Nanobody designs against the putative phospholipid-binding protein MlaC

Target, MlaC from Alphaproteobacteria: MKFKSFFLFLILTCSFFLQKNTGYFLVHAINNPGQYIISTTEKAINALTDNSITQNEKEKRFGKLFDENFDVPSISRFVLGKYWKSATTNQKKVFFVTFRNYMVKTYSSRFSEYSGEKLSLVNYENEPNSKLFVVHTALNRPNDPPIKVDWRVGLKKDRYVILDIIIEGISLAVTQRSEFVSVIDHNDGNLDNLIKLLKEKS

Starting nanobody, numbered sequentially along the chain: DVQLVESGGGVVQPGGSLRLSCVASGYGSIILGAGWYRQAPGKEREKVAHILGLSRITYADSAKGRFTISRDESKNTVYLQMNSLRPEDTAAYYCRAFLLFKARFYWGQGTLVTVSS

Modelled complex:
Amino acid sequence: MKFKSFFLFLILTCSFFLQKNTGYFLVHAINNPGQYIISTTEKAINALTDNSITQNEKEKRFGKLFDENFDVPSISRFVLGKYWKSATTNQKKVFFVTFRNYMVKTYSSRFSEYSGEKLSLVNYENEPNSKLFVVHTALNRPNDPPIKVDWRVGLKKDRYVILDIIIEGISLAVTQRSEFVSVIDHNDGNLDNLIKLLKEKS
Amino acid sequence: DVQLVESGGGVVQPGGSLRLSCVASGYGSIILGAGWYRQAPGKEREKVAHILGLSRITYADSAKGRFTISRDESKNTVYLQMNSLRPEDTAAYYCRAFLLFKARFYWGQGTLVTVSS
């Protein structure tokens, strides 16, 4: 084997080795919950503020980002509060789909009102002895003071997931639970009335 | 459906006080942030006070030291306490609220405040 043929063999093996290391670089790029939140929100802004897409395409893109980044099963369980235990397996499945679709429909259209707001990382904290984090961010607005936005983030297997968003001290998940529980309470504890209401709002 | 309803307007003498209330009601009416605006005859509507979240408050210069915005989460209500009222405070006062689960702003219908002898 001549010297040129040996060198070509080394190049081919290096290329294969570099291809194996691509996954390692990606893990390093997103290895903390702060970077995860900033990267994820930048993707959402870029994907959803495109003026050339239809509302149906916005719903599809938001739905994908929501499903990939939020722990929707855990959030859907949390927002049912005391009614989770008494819900049937079928009610849980129907509520999960209904809640997910309600969230997608409600929020996907709001990105048409995007006016150059930018999220900046302040810091993040690990809750002791847990895979739970709080990410502190500021939403910068062109003509107004920044809005404080905190994120509850979990590490689930090998990926970060969003569990809650806290806007100026108001938890979305806790507040949503209070509203849903109130609807169920006012309907004799009947979860099906909440499901019907959310379908009508979707 | 969602309603924002202002109340507490009326006629008061200079130096007097009024308390305005803005109640949000209906499904999905939880207030994330709210503000009071006013419009005097022949003038543009102007910001008076805002509250965002639990306690982040801003005032217009004309309101500082005389007006206090507050909220009662249990009643889903925002208040404007107006003290040391002046004739130039005469206006229609409007509540504007950002509703958390509607992801949009709503306006109330307004309440009239008249400051005159």
């Amino acid at each position: 084997m001549k010297f040129k043929s040996f060198f070509l063999f080394l190049i081919l093996t290096c290329s294969f080795f570099l291809q194996k290391n691509t996954g390692y670089f990606l893990v390093h790029a997103i290895n903390n919950p702060g970077q995860y939140i900033i990267s994820t929100t930048e993707k959402a802004i870029n994907a959803l503020t495109d003026n050339s897409i239809t509302q149906n395409e916005k719903e599809k893109r938001f739905g994908k980002l929501f499903d990939e980044n939020f722990d929707v099963p855990s959030i859907s369980r949390f927002v049912l509060g005391k009614y989770w235990k008494s819900a049937t397996t079928n009610q849980k499945k129907v509520f999960f789909v209904t809640f997910r679709n309600y969230m997608v429909k409600t929020y996907s259209s709001r990105f048409s009102e995007y006016s150059g707001e930018k999220l900046s990382l302040v810091n993040y904290e690990n809750e002791p002895n847990s895979k739970l984090f709080v990410v502190h961010t500021a939403l910068n607005r062109p003509n107004d003071p920044p809005i404080k936005v905190d994120w509850r983030v979990g590490l689930k297997k090998d990926r970060y997931v969003i569990l809650d968003i806290i806007i100026e001290g108001i938890s979305l998940a806790v507040t949503q639970r209070s509203e849903f529980v109130s609807v169920i309470d006012h309907n004799d504890g009947n979860l099906d009335n909440l499901i019907k209401l959310l379908k009508e709002k979707s | 459906d969602v309603q924002l309803v202002e109340s507490g307007g009326g006629v008061v003498q200079p130096g007097g006080s009024l308390r305005l209330s803005c109640v949000a009601s209906g499904y999905g009416s939880i207030i994330l942030g709210a503000g009071w605006y006013r419009q005097a005859p022949g003038k543009e509507r102007e910001k008076v006070a805002h509250i965002l979240g639990l306690s982040r408050i801003t005032y217009a210069d004309s309101a500082k030291g005389r007006f206090t915005i507050s909220r009662d989460e249990s009643k889903n209500t925002v208040y404007l306490q107006m003290n040391s009222l002046r004739p130039e405070d005469t206006a229609a006062y409007y509540c504007r609220a950002f509703l958390l689960f509607k992801a949009r702003f709503y306006w109330g219908q307004g309440t009239l405040v008249t400051v005159s002898s």

All structures and outcomes here were computed, and none was tested experimentally.

1. Gly28→Asp, in CDR1, was predicted to leave binding about the same, so the starting design remained the incumbent. The aspartate kept glycine's backbone hydrogen bond to target Glu179 and added a bond to target Tyr102. It also brought a negative charge close to Glu179, which may have cancelled the gain.

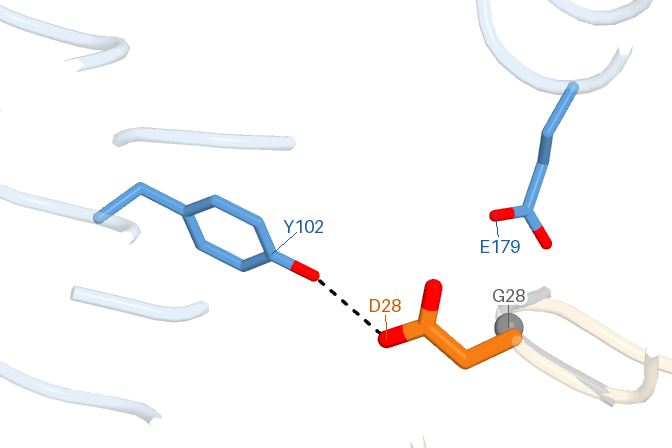
Gly28→Asp beside target Tyr102 and Glu179, with the old side chain gray, the new one orange and target residues blue. These views use one predicted model apiece and draw its polar contacts as dashes; the text goes by what most predictions agree on, which may be fewer bonds.

2. The mutant combining Tyr27→Asp in CDR1 with Phe101→His in CDR3 was expected to bind much like the incumbent and was not kept. Tyr27 had lain against target Tyr102, Glu179, Val183, Leu197 and Lys201, of which aspartate reached only Leu197. Histidine retained phenylalanine's contacts with target Thr175 and Gln176, hydrogen-bonded to both and to Tyr107, and reached Leu172 and Glu179. Gains at one position may have offset losses at the other.

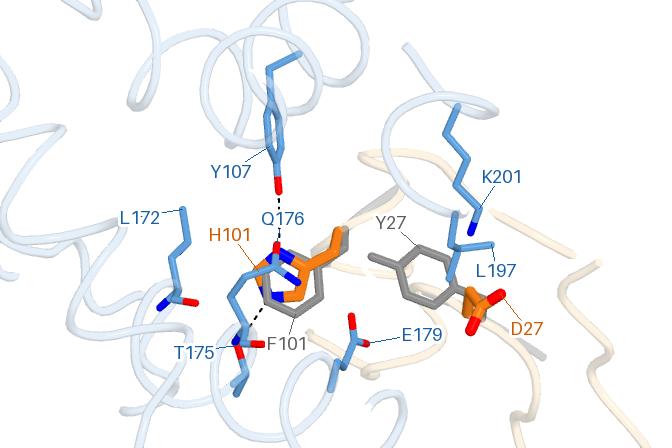
Phe101→His and Tyr27→Asp with target Tyr107, Thr175, Gln176, Glu179 and Leu197.

3. Leu52→Pro in CDR2, together with Leu100→Gly in CDR3, was predicted to diminish binding sharply, and the incumbent stood. Leu52 had rested on target Ile147 and Glu168, and Leu100 on target Leu172 and Thr175. The mutant could not be placed reliably on the target, so its contacts were unknown. Proline restricts the backbone and glycine removes a hydrophobic side chain; either could have been responsible.

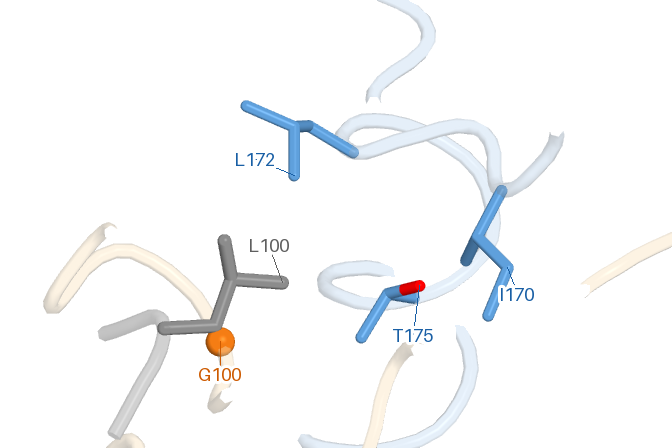
Leu100→Gly with target Ile170, Leu172 and Thr175.

4. Phe101→Leu gave what was expected to be a stronger binder, which became the incumbent. Leucine still sat against target Thr175 and Gln176, but also reached Glu179 and made a backbone hydrogen bond to Tyr107. The smaller, branched side chain perhaps fitted this helical surface better than a flat ring. The gain came even though binder Leu54 lost its backbone bond to target Glu168.

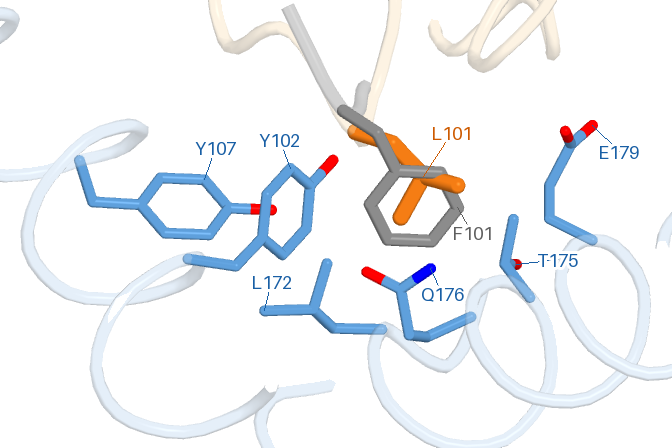
Phe101→Leu with target Tyr107, Thr175, Gln176 and Glu179.

5. With Arg104→Ser in CDR3, predicted binding hardly moved, and the edit was dropped. The arginine had pressed against target Arg110 despite their shared positive charge, whereas serine hydrogen-bonded to it. Relief from repulsion may have been balanced by the lost packing and by the loss of binder Leu101's backbone bond to target Tyr107.

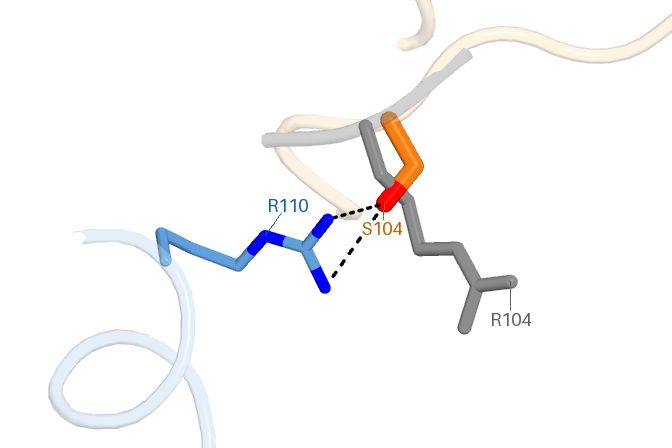
Arg104→Ser beside target Arg110.

6. Ile30→Ser in CDR1 and Leu100→Ile in CDR3 were together predicted to boost binding, and both passed into the new incumbent. Position 30 traded a nonpolar contact with target Thr175 for backbone and side-chain hydrogen bonds to Glu179, a natural partner for a hydroxyl. Ile100 covered target Leu172 and Thr175 as leucine had, and its backbone bonded to Tyr107. Binder Tyr27 also reached target Phe180. Neither edit was tested alone, so the credit could not be divided.

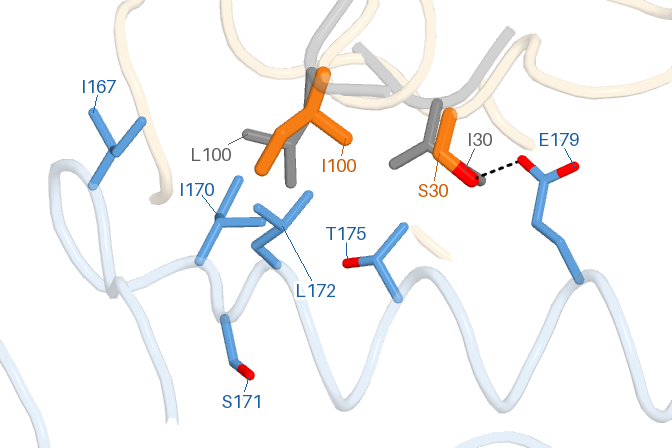
Leu100→Ile and Ile30→Ser with target Leu172, Thr175 and Glu179.

7. A much weaker binder was expected from Arg56→Pro in CDR2 with Arg104→Thr, and neither was retained. Arg56, though close to the like-charged target Arg141, had formed a salt bridge with Glu168 and a hydrogen bond to the backbone of Pro146. Proline made no lasting contact, while Thr104 still leaned on target Arg110. Since serine had been tolerated at 104, the proline was the likelier cause, through lost contacts or a constrained backbone.

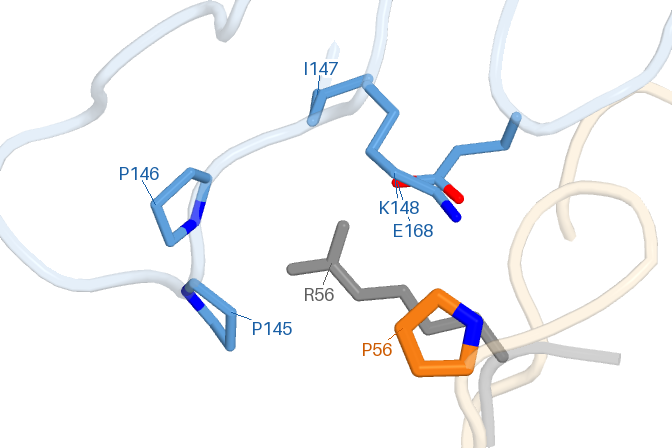
Arg56→Pro with target Pro145, Pro146, Lys148 and Glu168.

8. Tyr27→Ser and Leu32→Ala, both in CDR1, made little difference to predicted binding, and the incumbent stayed. Ser27 exchanged tyrosine's broad contact with the target's helices for a hydrogen bond to Lys201. Ala32 only grazed target Ile170, where leucine had covered both Ile167 and Ile170. The nanobody shifted, and its Lys47 formed a salt bridge with target Asp144, possibly compensating for the lost hydrophobic surface.

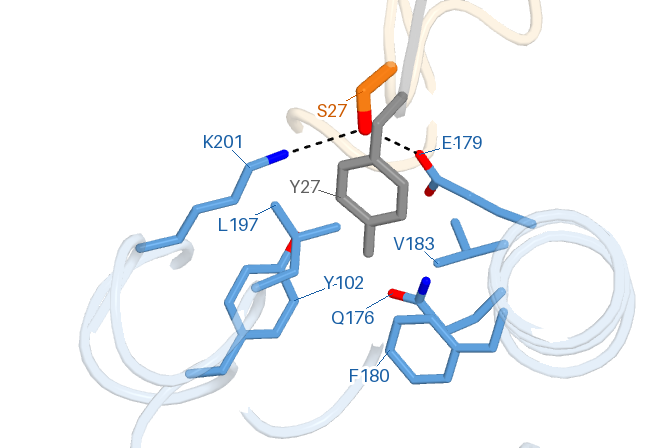
Tyr27→Ser with target Tyr102, Phe180, Val183, Leu197 and Lys201.

9. The Leu54→Trp mutant, altered in CDR2, was expected to be neither a stronger nor a weaker binder and was set aside. Tryptophan lay on target Ile170 just as leucine had, so the extra bulk apparently found nothing more to cover. Elsewhere, binder Phe98 and Phe105 picked up contacts near the target's N-terminus, and Tyr27 left target Phe180.

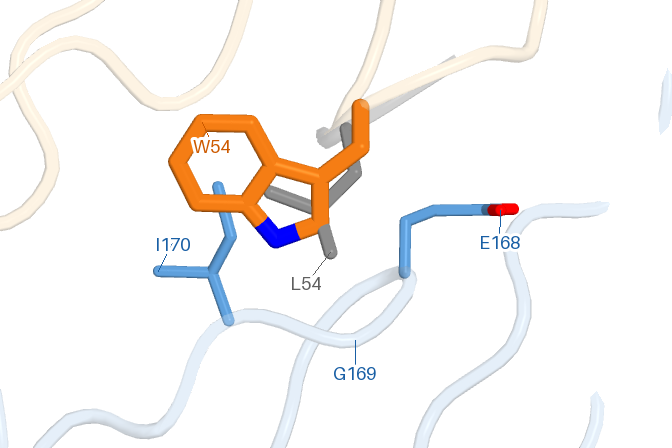
Leu54→Trp with target Glu168, Gly169 and Ile170.

10. Pairing Arg56→Met with Arg104→Glu left predicted binding essentially unchanged, so the incumbent kept both arginines. Methionine gave up the salt bridge to target Glu168 and the bond to Pro146, but lay against Pro145 and Glu168. Glu104 replaced repulsion from target Arg110 with a salt bridge. The two effects may have cancelled, but the result showed that arginine was not indispensable at 56.

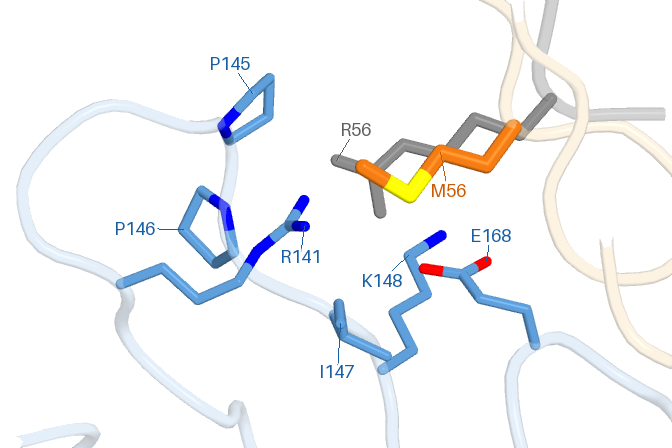
Arg56→Met with target Arg141, Pro145, Pro146 and Glu168.

11. Ser30→Asn with Ile100→Leu was expected to bind about as well as the incumbent and did not replace it. Asparagine lost serine's hydrogen bonds to target Glu179 and touched Thr175 instead. Leu100 kept the contacts with target Leu172 and Thr175, without the backbone bond to Tyr107. Those bonds therefore seemed dispensable, although binder Tyr27, now resting on target Tyr102 and Glu179, may have made up for them.

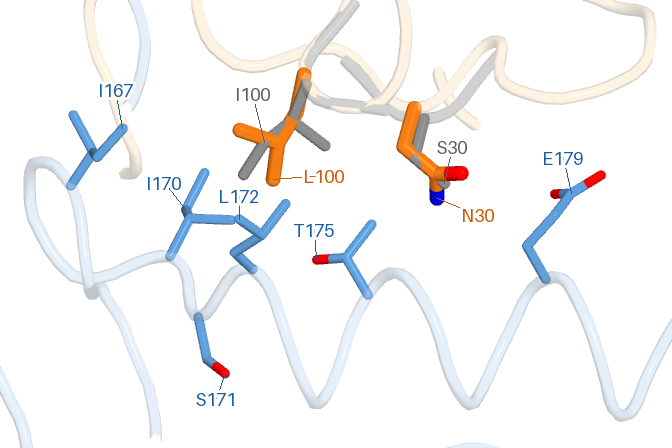
Ile100→Leu and Ser30→Asn with target Leu172, Thr175 and Glu179.

12. Ser29→Ala in CDR1, combined with Leu54→His, was predicted to boost binding, and this mutant took over as the incumbent. Ala29 had no persistent contact, where serine's backbone had bonded to target Glu179. His54 stayed on target Ile170, added contact with Gly169 and hydrogen-bonded to its backbone. A compact polar ring plausibly suited this loop's exposed backbone, but the edits were not separated. Binder Tyr27 also moved from target Phe180 onto Tyr102 and Glu179.

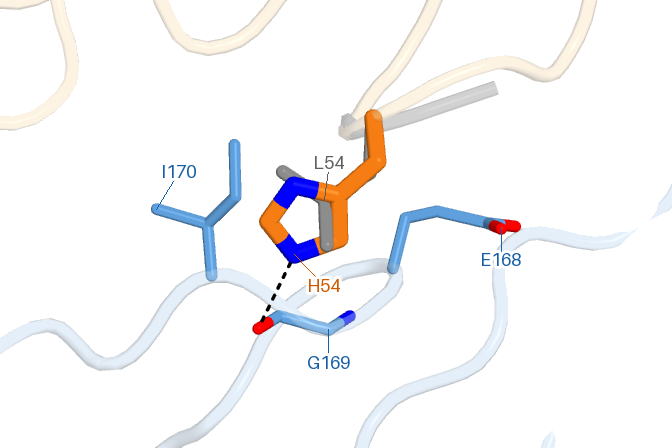
Leu54→His with target Glu168, Gly169 and Ile170.

13. The mutant carrying Arg56→Lys and Leu101→Asp was expected to be a far weaker binder and was discarded. Lysine reproduced arginine's interactions with target Pro146 and Glu168, which pointed to the aspartate as the likelier problem. Asp101 hydrogen-bonded to target Tyr102 and Gln176, but gave up leucine's packing on Thr175, Gln176 and Glu179 and placed a negative charge beside Glu179. The nanobody shifted, and its Tyr27 came away from target Tyr102 and Glu179.

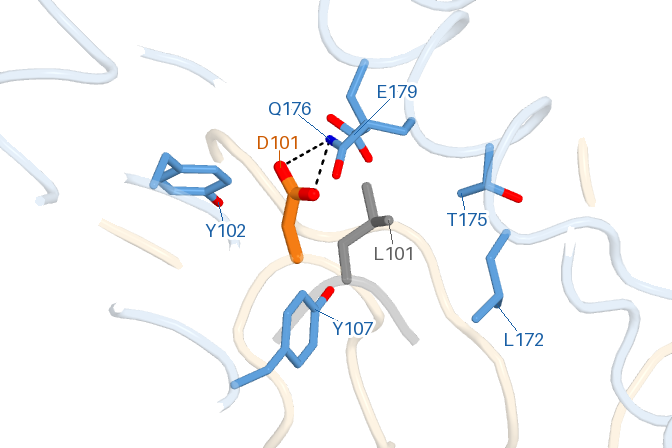
Leu101→Asp with target Tyr102, Thr175, Gln176 and Glu179.

14. On its own, Leu101→Phe was predicted to diminish binding greatly, so leucine stayed. Phenylalanine met the same target residues, Thr175, Gln176 and Glu179, while binder Tyr27 traded target Glu179 for Phe180 and Ser30 regained bonds to Glu179. These contacts did not explain so large a drop. The direction agreed with mutant 4, however, suggesting that leucine's shape fitted better.

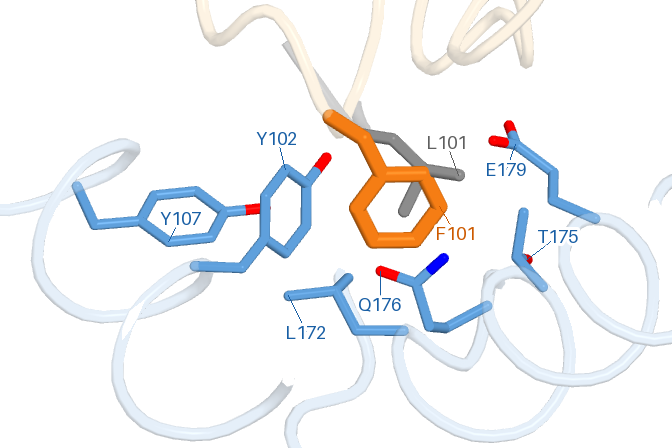
Leu101→Phe with target Thr175, Gln176 and Glu179.

15. A weaker binder was expected when Gly28→Tyr was combined with Leu52→Met, and the incumbent was retained. Met52 touched target Glu168 as leucine had. Tyr28 kept the backbone bond to target Glu179 and spread over Glu179, Phe180 and Lys201, but neighbouring binder Tyr27 lost its hold on target Tyr102 and Glu179. The new ring may have displaced the old one, though a cost from methionine could not be excluded.

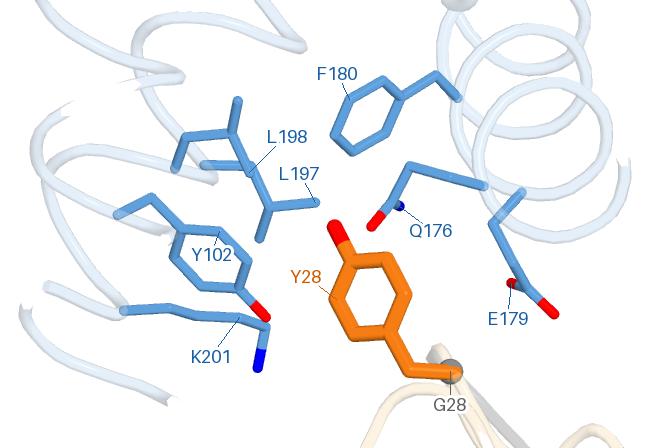
Gly28→Tyr with target Tyr102, Glu179, Phe180 and Lys201.

The best design overall was mutant 12, carrying Ser29→Ala, Ile30→Ser, Leu54→His, Leu100→Ile and Phe101→Leu. Its interface was modelled with confidence, and it was expected to be a far stronger binder than the starting nanobody.

Final sequence: DVQLVESGGGVVQPGGSLRLSCVASGYGASILGAGWYRQAPGKEREKVAHILGHSRITYADSAKGRFTISRDESKNTVYLQMNSLRPEDTAAYYCRAFLILKARFYWGQGTLVTVSS

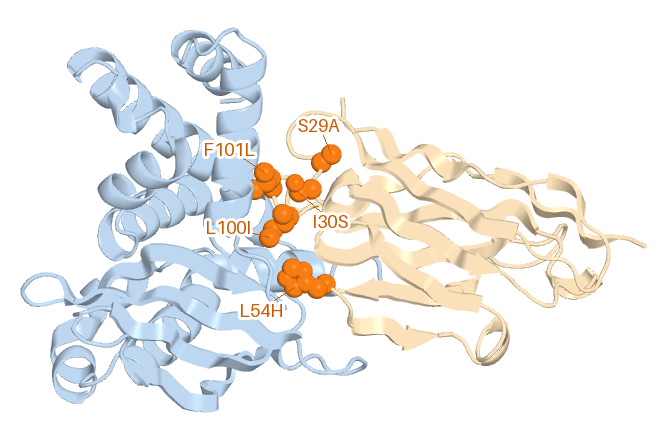
The final complex, with the target pale blue, the binder pale orange and side chains that differ from the start as orange spheres.

The predictions favored branched aliphatic side chains in CDR3 against the target helix bearing Leu172, Thr175, Gln176 and Glu179: isoleucine or leucine at binder position 100 and, most clearly, leucine at 101. In CDR2, the best design placed histidine at 54 against target Gly169 and Ile170, and leucine at 52 against Glu168. Position 56 seemed to need a long side chain reaching Glu168, not necessarily a charged one.

In CDR1, Tyr27 spanned the target's helices, Gly28 bonded to Glu179 through its backbone, and Leu32 covered Ile167 and Ile170, although smaller residues at 27 and 32 were tolerated alongside other changes. Position 104, facing target Arg110, appeared permissive.

The predictions argued most directly against phenylalanine at 101. From paired edits only, they also cautioned against aspartate at 101, glycine at 100, proline at 52 or 56, and tyrosine at 28 combined with methionine at 52.